Designing an antibody against a MoaD/ThiS family protein

A leucine just ahead of the target's Gly-Gly tail sits at the centre of this site, surrounded by both chains of the starting antibody Fv. The target is a MoaD/ThiS family protein from Paenibacillaceae, possibly just one domain of it. Nothing here is measured: every structure and every effect on binding is a prediction.

Target: MRIEASVPGLLTDCTGGRAKFPLEADTLREALDRMFSDYPLLKRHVYNENGEVRKHVLLCYNKDNIDWLDDLDIPLRPGDKLFVMQLVSGG

Starting design: VH: QVQLQQSDAELVKPGASVKISCKASGYTSEIPFIHWVKQKPEQGLEWIGYIWIYSGKGKYNEKFKGKATLTADKSSSTAYMQLNSLTSEDSAVYFCKMNDGPYWGQGTTLTVSS VL: DIVMTQSQKFMSTSLGNRVSVTCKASQNILNYVAWFQQKPGQSPKTLIYSASIRASGVPDRFTGSGSGTDFTLTINNVQSEDLAEYFCQQYDDLPFTFGGGTKLEIK

Predicted complex (target, then binder):
């Protein structure tokens, strides 16, 4: 399944200059694993040294923070989106 | 342009509760997060917490757990902060701020007076 | 909690001068710092985020610098409308915390 991922403008240097890009995956877990495997610099900006998502960053699947989901083995559907978002930005 | 319109000033007695609103408009983000900030006269700013309007979920400064309850109504794009068991220490100006952009709400003055 | 210290509570300057407002974090917070301007009787306005990036609509005479624990907001060519209180904020870890503020006077 092909879905769209997006990052904020400050992180486009980590994703080959692209603010939006496709991912091929069957589940949300697989999509997250592929995104950070493809873009290891993005992973460094999202995760701290302890492997935790930074407190000012959110990984959102459609309109849900993934931290609020019970299970990441969610089958992907056409038009699903994965966002990296920031709690503090200036526009 | 993002605009955050807060509810009017409140004058309340100790022990009461109050609910302050923050209506967001003009945003282009699909997932608006609203921060709440307290400012007492001649003092700095304190972060209370944030809420994601679509989920009604967020996080609190531990200092404000039990004092503040953050809720949202996604259909009206409005965030709410309820303050309980009010004392004079709760007298302050309360601001909302969206996660993206330079703008804050206009502030809501709460006065707790016996 | 991460403590943000603005050691100068008051600063005074003249029109056209350059002024620097400092902020020190109690631990390494990388570049996760924002700066806010609050003019008398008004709500705050975001000036800088990510230590050095100007928010939308902020004049280029406002610059931010620093990383780790030491951060500076610099105002070049100070204007009369820059009369305000300036706050730093860290957003590296919860709870997000603000500095105590620096009031800028213009003579």
């Amino acid at each position: 399944m092909r879905i769209e991922a997006s990052v904020p403008g400050l992180l486009t240097d980590c994703t080959g200059g692209r603010a939006k890009f496709p991912l091929e995956a069957d589940t949300l877990r697989e999509a997250l694993d592929r995104m950070f495997s493809d873009y290891p610099l993005l992973k460094r900006h999202v995760y701290n040294e302890n492997g935790e998502v930074r407190k000012h960053v959110l990984l959102c699947y459609n309109k849900d923070n993934i931290d609020w989901l019970d299970d990441l083995d969610i089958p992907l559907r056409p038009g699903d989106k994965l966002f990296v978002m920031q709690l503090v930005s200036g526009g | 342009q993002v605009q955050l319109q807060q509810s009017d000033a409140e004058l309340v007695k100790p022990g009461a509760s109050v609910k302050i609103s923050c209506k967001a408009s003009g945003y282009t983000s699909e997932i608006p997060f609203i921060h709440w900030v307290k400012q007492k006269p001649e003092q700095g700013l304190e972060w209370i917490g944030y809420i994601w309007i679509y989920s009604g979920k967020g996080k609190y400064n531990e200092k404000f757990k039990g004092k503040a309850t953050l809720t949202a109504d996604k259909s009206s794009s409005t965030a709410y902060m309820q303050l309980n068991s009010l004392t004079s220490e709760d007298s302050a100006v309360y601001f909302c701020k969206m996660n993206d952009g330079p703008y804050w709400g206009q502030g809501t003055t709460l006065t707790v007076s016996s | 909690d991460i403590v943000m210290t603005q050691s100068q509570k008051f600063m005074s300057t003249s029109l056209g001068n350059r002024v620097s407002v400092t902020c020190k974090a109690s631990q390494n917070i990388l570049n996760y710092v924002a700066w806010f301007q609050q003019k008398p009787g008004q709500s705050p306005k975001t000036l800088i985020y990510s230590a050095s990036i100007r928010a939308s609509g902020v004049p280029d005479r406002f610059t931010g610098s620093g990383s780790g624990t030491d951060f500076t907001l610099t105002i070049n060519n100070v204007q009369s409308e820059d009369l305000a209180e300036y706050f730093c904020q860290q957003y590296d870890d919860l709870p997000f915390t603000f500095g105590g503020g620096t009031k800028l006077e213009i003579k």

HC and LC mark the binder's heavy and light chains, each numbered sequentially; residues without a chain label belong to the target. Each trial changes the parent, the best design so far.

Trial 1. Q: HC Phe33 packs against Leu58, Met85 and Leu87, HC Tyr54 meets Lys63, and HC Pro102 grazes Gly90. What is the predicted consequence of HC Phe33Tyr/Tyr54Arg/Pro102Thr? A: Reduced binding. All keep their partners, but HC Gly101 loses its backbone hydrogen bond to Ser89. A hydroxyl in a greasy patch and an arginine beside a lysine may both be unwelcome.

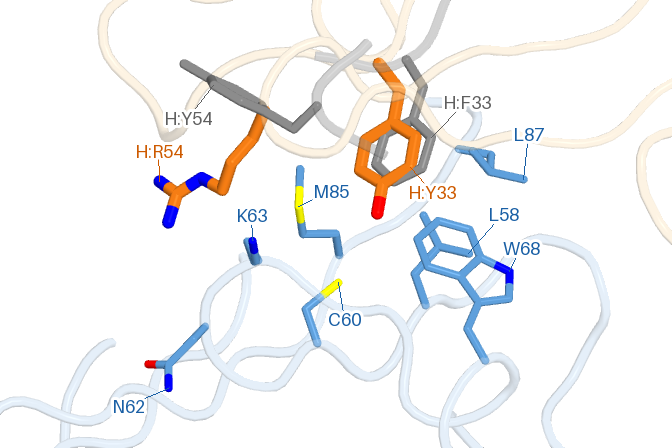
HC Phe33Tyr/Tyr54Arg near target Leu58, Lys63, Met85 and Leu87, with old side chains gray, new ones orange and target residues blue. Each close-up shows one of several predicted models, with close polar atoms joined by dashes; the description keeps to bonds found in a majority of the models.

Trial 2. Q: HC Ser29 has no steady contact, HC Phe33 covers Leu58, Met85 and Leu87, HC Gly101 bonds to Ser89, and LC Asp93 brushes Lys55. Would HC Ser29Val/Phe33Tyr/Gly101Thr with LC Asp93Ala improve predicted binding? A: No, a large setback, with no reliable docking. Branched threonine may not fit where glycine meets the target's backbone.

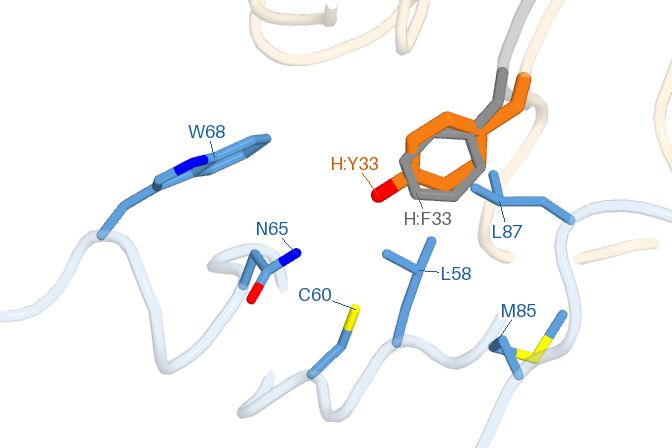
HC Phe33Tyr near target Leu58, Met85 and Leu87.

Trial 3. Q: HC Tyr50 contacts Leu87, and LC Ser56 bonds to Gly90. LC Tyr91 lies against His56 and Val88, its backbone bonding to His56, while LC Asp92 skims Lys55 and His56. True or false: HC Tyr50Phe with LC Ser56Gly/Tyr91Phe/Asp92Gly is predicted to favor binding. A: False; it disfavors it. HC Phe50 adds Leu58, but both hydrogen bonds disappear, perhaps because the glycines loosen their loops.

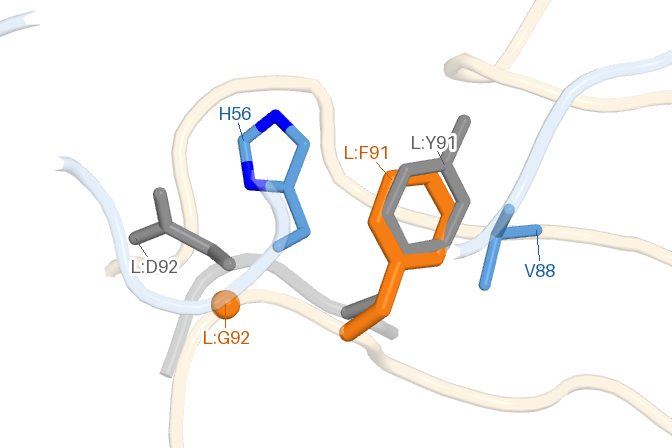
LC Tyr91Phe/Asp92Gly beside target His56 and Val88.

Trial 4. Q: HC Asn99 bonds to the backbone of Gln86 and Ser89 and, like HC Tyr50, touches Leu87; LC Asp93 grazes Lys55. What is expected of HC Tyr50Phe/Asn99Gln with LC Asp93Asn? A: Greatly reduced binding, without a dependable pose. Glutamine's extra carbon probably carries the amide out of register with the tail.

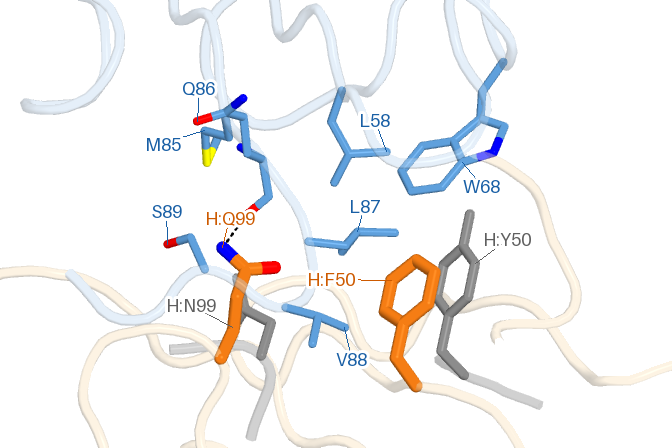
HC Tyr50Phe/Asn99Gln around target Gln86, Leu87 and Ser89.

Trial 5. Q: HC Glu30 and HC Ser55 brush Phe83 and Trp68 respectively. Framework residue LC Tyr49 rests on Leu10, Ser89 and Gly90, and LC Leu94 on Lys55. Would HC Glu30Thr/Ser55Thr with LC Tyr49Lys/Leu94Tyr improve modelled binding? A: No, a major setback. LC Tyr94 bonds to the Lys55 backbone, but LC Lys49 shifts from Ser89 and Gly90 to Val88 and Gly91, and HC Asp100 loses its tail hydrogen bonds. The tail may need a flat ring beneath it.

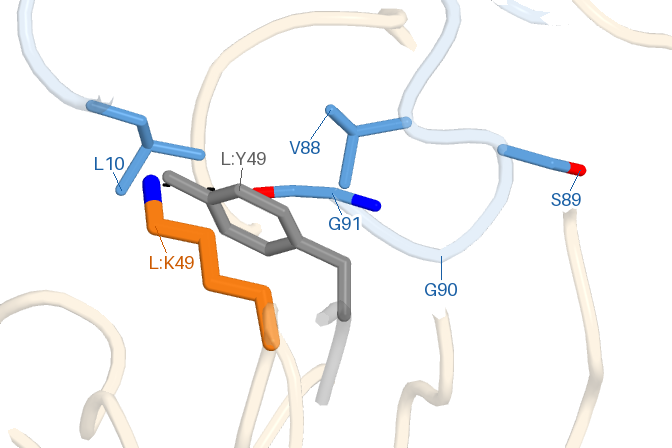
LC Tyr49Lys beside target Leu10 and the Val88 to Gly91 tail.

Trial 6. Q: HC Phe33 covers Leu58, Met85 and Leu87, HC Asn99 holds the tail backbone, and LC Leu94 meets Lys55. True or false: HC Phe33Leu/Asn99Asp with LC Leu94Ile is predicted to favor binding. A: False; it strongly disfavors it. HC Leu33 keeps only Leu87, HC Asp99 bonds to Val88 instead of Gln86 and Ser89, and HC His35 moves to Gly90 and Gly91. The tail seems to slip, plausibly because aspartate lacks asparagine's side-chain donor.

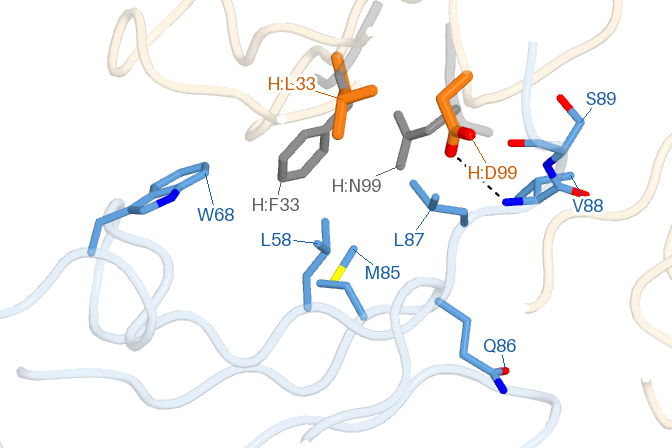
HC Phe33Leu/Asn99Asp near target Met85 through Ser89.

Trial 7. Q: HC Pro32 has no steady contact, HC Lys57 lies on Trp68, and LC Asp92 skims Lys55 and His56. What is predicted for HC Pro32Leu/Lys57Arg with LC Asp92Asn? A: Enhanced binding, making this the new parent. HC Arg57 stays on Trp68, and HC Trp52 gains Phe83. Arginine's flat, charged end may suit the indole ring, though the similar contacts leave the cause uncertain.

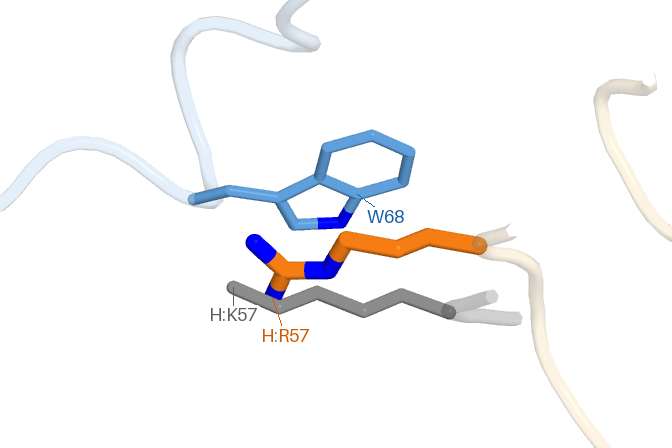
HC Lys57Arg against target Trp68.

Trial 8. Q: HC Tyr50 touches Leu87, HC Asp100 bonds to Ser89 and Gly91, HC Gly101 bonds to Ser89, and LC Tyr91 covers His56 and Val88. Would HC Tyr50Phe/Asp100Ser/Gly101Thr with LC Tyr91Leu improve computed binding? A: No, a severe setback, and the complex cannot be placed reliably. Disturbing the tail's partners on both chains is the likely cause.

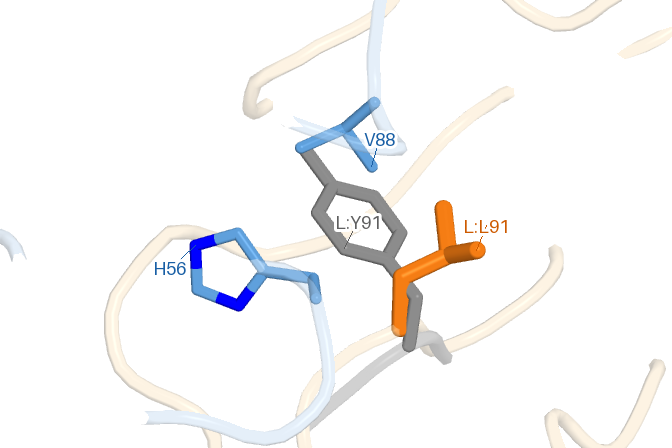
LC Tyr91Leu beside target His56 and Val88.

Trial 9. Q: HC Ser55 contacts Trp68, LC Leu30 grazes Arg54, and LC Ser56 bonds to Gly90. True or false: HC Ser55Phe with LC Leu30Trp/Ser56Thr is expected to favor binding. A: False; it disfavors it heavily. LC Thr56 adds a bond to Gly90, but LC Trp30 finds no steady partner and LC Tyr49 loses Leu10. HC Phe55 lands on Lys63 and Asp64, probably poor company for a nonpolar ring.

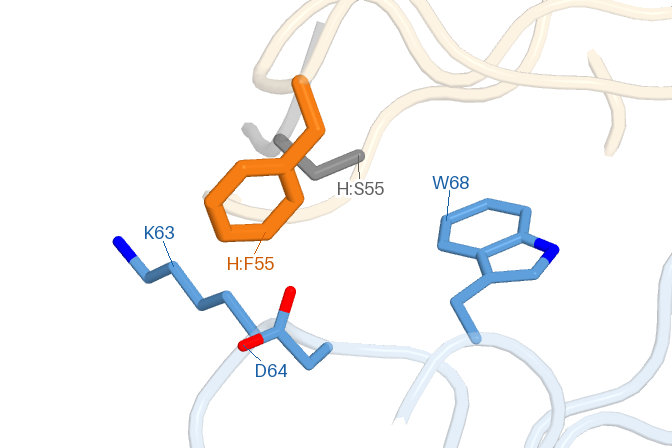
HC Ser55Phe near target Lys63, Asp64 and Trp68.

Trial 10. Q: HC His35 and HC Tyr50 pack on Leu87, the histidine also bonding to its backbone, while LC Tyr91 covers His56 and Val88. What is the modelled effect of HC His35Trp/Tyr50Phe with LC Tyr91Gln? A: Sharply reduced binding. HC Trp35 keeps the bond but packs on Val88, LC Gln91 loses His56, and HC Trp52 leaves Asp64 and Trp68. The bulky tryptophan may push the target out of position.

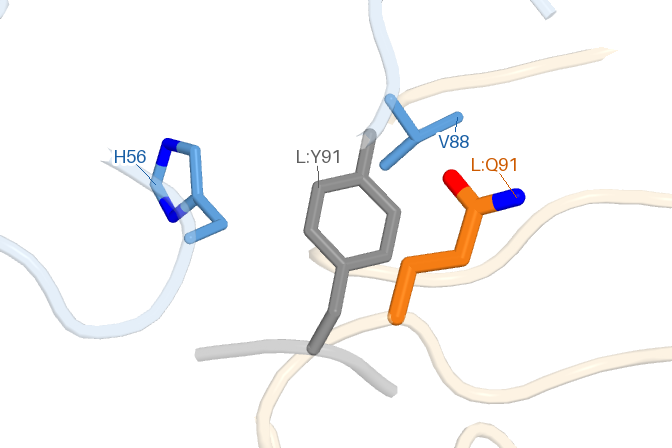
LC Tyr91Gln near target His56 and Val88.

Trial 11. Q: HC Tyr54 meets Lys63, HC Asp100 bonds to the tail, LC Tyr49 supports the tail and Leu10, and LC Tyr91 covers His56 and Val88. Would HC Tyr54Glu/Asp100Phe with LC Tyr49Arg/Tyr91Phe improve predicted binding? A: No, a large setback, with no trustworthy pose. Phenylalanine cannot make aspartate's hydrogen bonds, and arginine may be too flexible to support the tail.

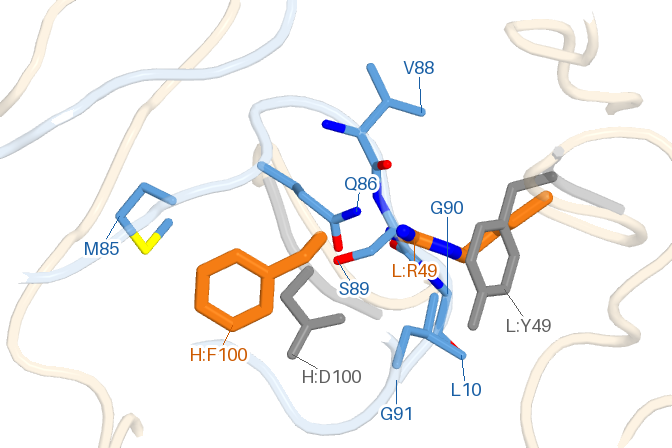
HC Asp100Phe and LC Tyr49Arg, laid onto the parent's pose near target Leu10, Ser89, Gly90 and Gly91.

Trial 12. Q: HC Ser29 has no steady contact, and HC Phe33 covers Leu58, Met85 and Leu87. HC Trp52 spans Cys60, Lys63, Asp64, Trp68 and Phe83, while LC Phe96 meets His56 and Leu87. True or false: HC Ser29Val/Phe33Leu/Trp52Leu with LC Phe96Met is predicted to favor binding. A: True, and this becomes the parent. HC Leu33 keeps Met85 and Leu87, HC Leu52 keeps only Trp68, and LC Met96 brushes Leu87 and Val88. Smaller side chains may let their neighbours settle closer: HC Glu30 reaches Phe83, HC Tyr50 reaches Leu58, and HC Ser55 moves to Asp64. HC Phe33Leu also featured in trial 6, so context seems to matter.

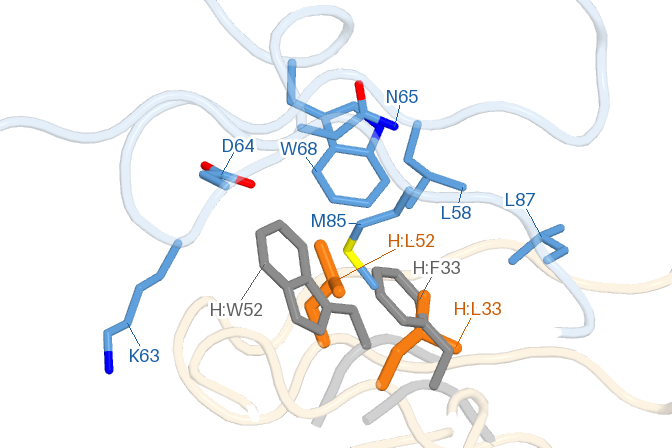
HC Phe33Leu/Trp52Leu near target Trp68, Met85 and Leu87.

Trial 13. Q: HC Leu33 touches Met85 and Leu87, HC Asn99 bonds to Gln86, Val88 and Ser89, LC Tyr49 rests on Leu10 and Gly90, and LC Asp93 now forms a salt bridge with Lys55. What is predicted for HC Leu33Pro/Asn99Ser with LC Tyr49Asn/Asp93Gln? A: Greatly reduced binding, with no credible docking. Serine is probably too short to replace the amide, and the ring and charge go too.

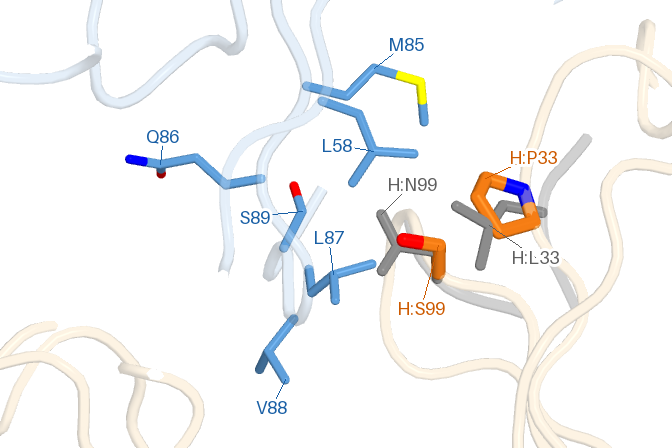
HC Leu33Pro/Asn99Ser, laid onto the parent's pose near target Met85 through Ser89.

Trial 14. Q: HC Arg57 now pairs with Asp64, packs on Trp68 and bonds to its backbone. HC Gly101 bonds to Ser89, LC Leu30 grazes Arg54, and LC Met96 brushes Leu87 and Val88. Would HC Arg57Lys/Gly101Ser with LC Leu30Gly/Met96Phe improve expected binding? A: No, a setback. LC Phe96 regains His56 and Leu87, but HC Lys57 keeps only its packing, HC Ser101 loses the Ser89 bond, and LC Asp93 releases Lys55. The polar losses probably outweigh the restored packing.

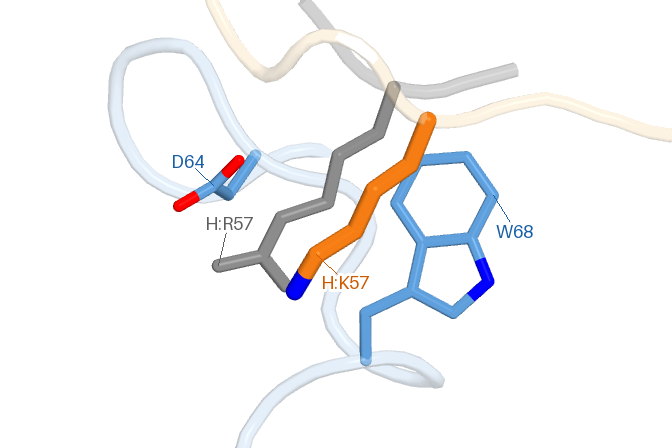
HC Arg57Lys beside target Asp64 and Trp68.

Trial 15. Q: LC Tyr49 rests on Leu10 and Gly90. HC Asp100 lightly touches Met85 and Ser89, while LC Asn92 and LC Leu94 skim Lys55 and its surroundings. True or false: HC Asp100Met with LC Tyr49Ser/Asn92Asp/Leu94Tyr is predicted to favor binding. A: False; it strongly disfavors it. LC Tyr94 bonds to the Lys55 backbone and packs on Leu87, but LC Ser49 loses Leu10 and HC His35 loses Leu87. Removing the ring again seems to unsettle the tail.

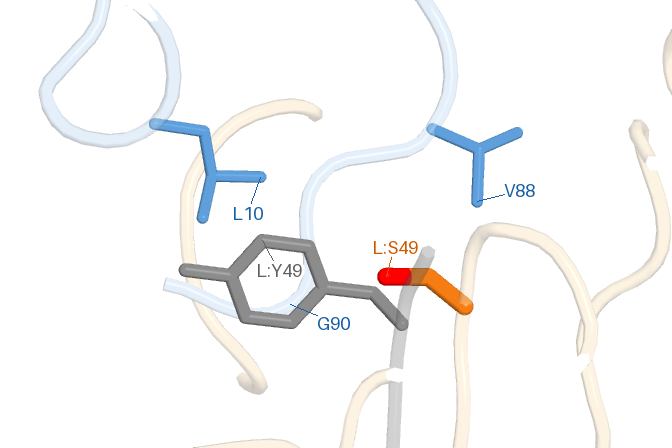
LC Tyr49Ser near target Leu10, Val88 and Gly90.

Trial 16. Q: HC Glu30 pairs with Lys81 and touches Phe83, HC His35 meets Leu87, HC Leu52 meets Trp68, and HC Asn99 holds the tail backbone. What is computed for HC Glu30Tyr/His35Phe/Leu52Tyr/Asn99Tyr? A: Far weaker binding, with no dependable pose. The rings likely crowd the site while removing a salt bridge and the amide's hydrogen bonds.

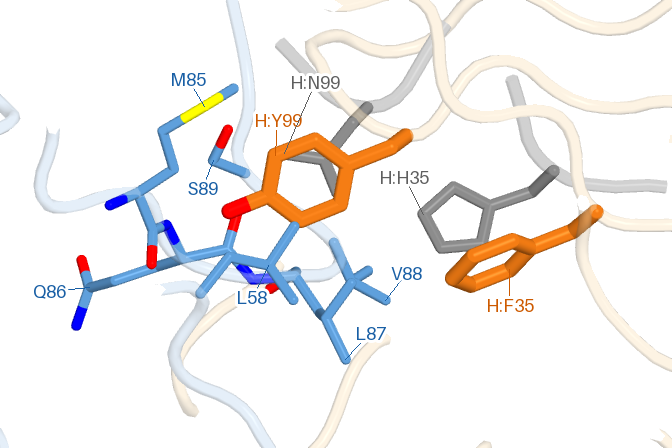
HC His35Phe/Asn99Tyr around target Gln86 through Ser89.

The best design comes from trial 12 and is predicted to bind far better than the start, with a confidently modelled interface. It carries HC Ser29Val/Pro32Leu/Phe33Leu/Trp52Leu/Lys57Arg and LC Asp92Asn/Phe96Met.

Final design: VH: QVQLQQSDAELVKPGASVKISCKASGYTVEILLIHWVKQKPEQGLEWIGYILIYSGRGKYNEKFKGKATLTADKSSSTAYMQLNSLTSEDSAVYFCKMNDGPYWGQGTTLTVSS VL: DIVMTQSQKFMSTSLGNRVSVTCKASQNILNYVAWFQQKPGQSPKTLIYSASIRASGVPDRFTGSGSGTDFTLTINNVQSEDLAEYFCQQYNDLPMTFGGGTKLEIK

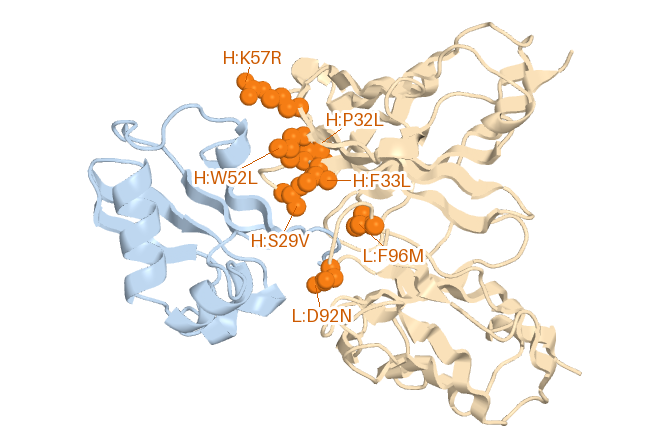
The final complex, target pale blue and binder pale orange, with side chains that differ from the start as orange spheres.

Changes always came in groups, so each preference is an inference. Above all, the predictions favor a precise hold on the tail. Keep the amide of HC Asn99 and the small HC Gly101 against its backbone. Surround Leu87 with HC Leu33, HC His35 and HC Tyr50, and keep the rings of LC Tyr49 on Leu10 and Gly90 and LC Tyr91 on His56 and Val88.

Around that core, they favor a medium-sized hydrophobic side chain at HC 52 and complementary charges: HC Arg57 for Asp64 and Trp68, HC Glu30 for Lys81, and LC Asp93 for Lys55. Avoid added bulk at HC 35, 55 and 101, nonpolar replacements for HC Asp100, and any new edge contact that costs the hold on the tail.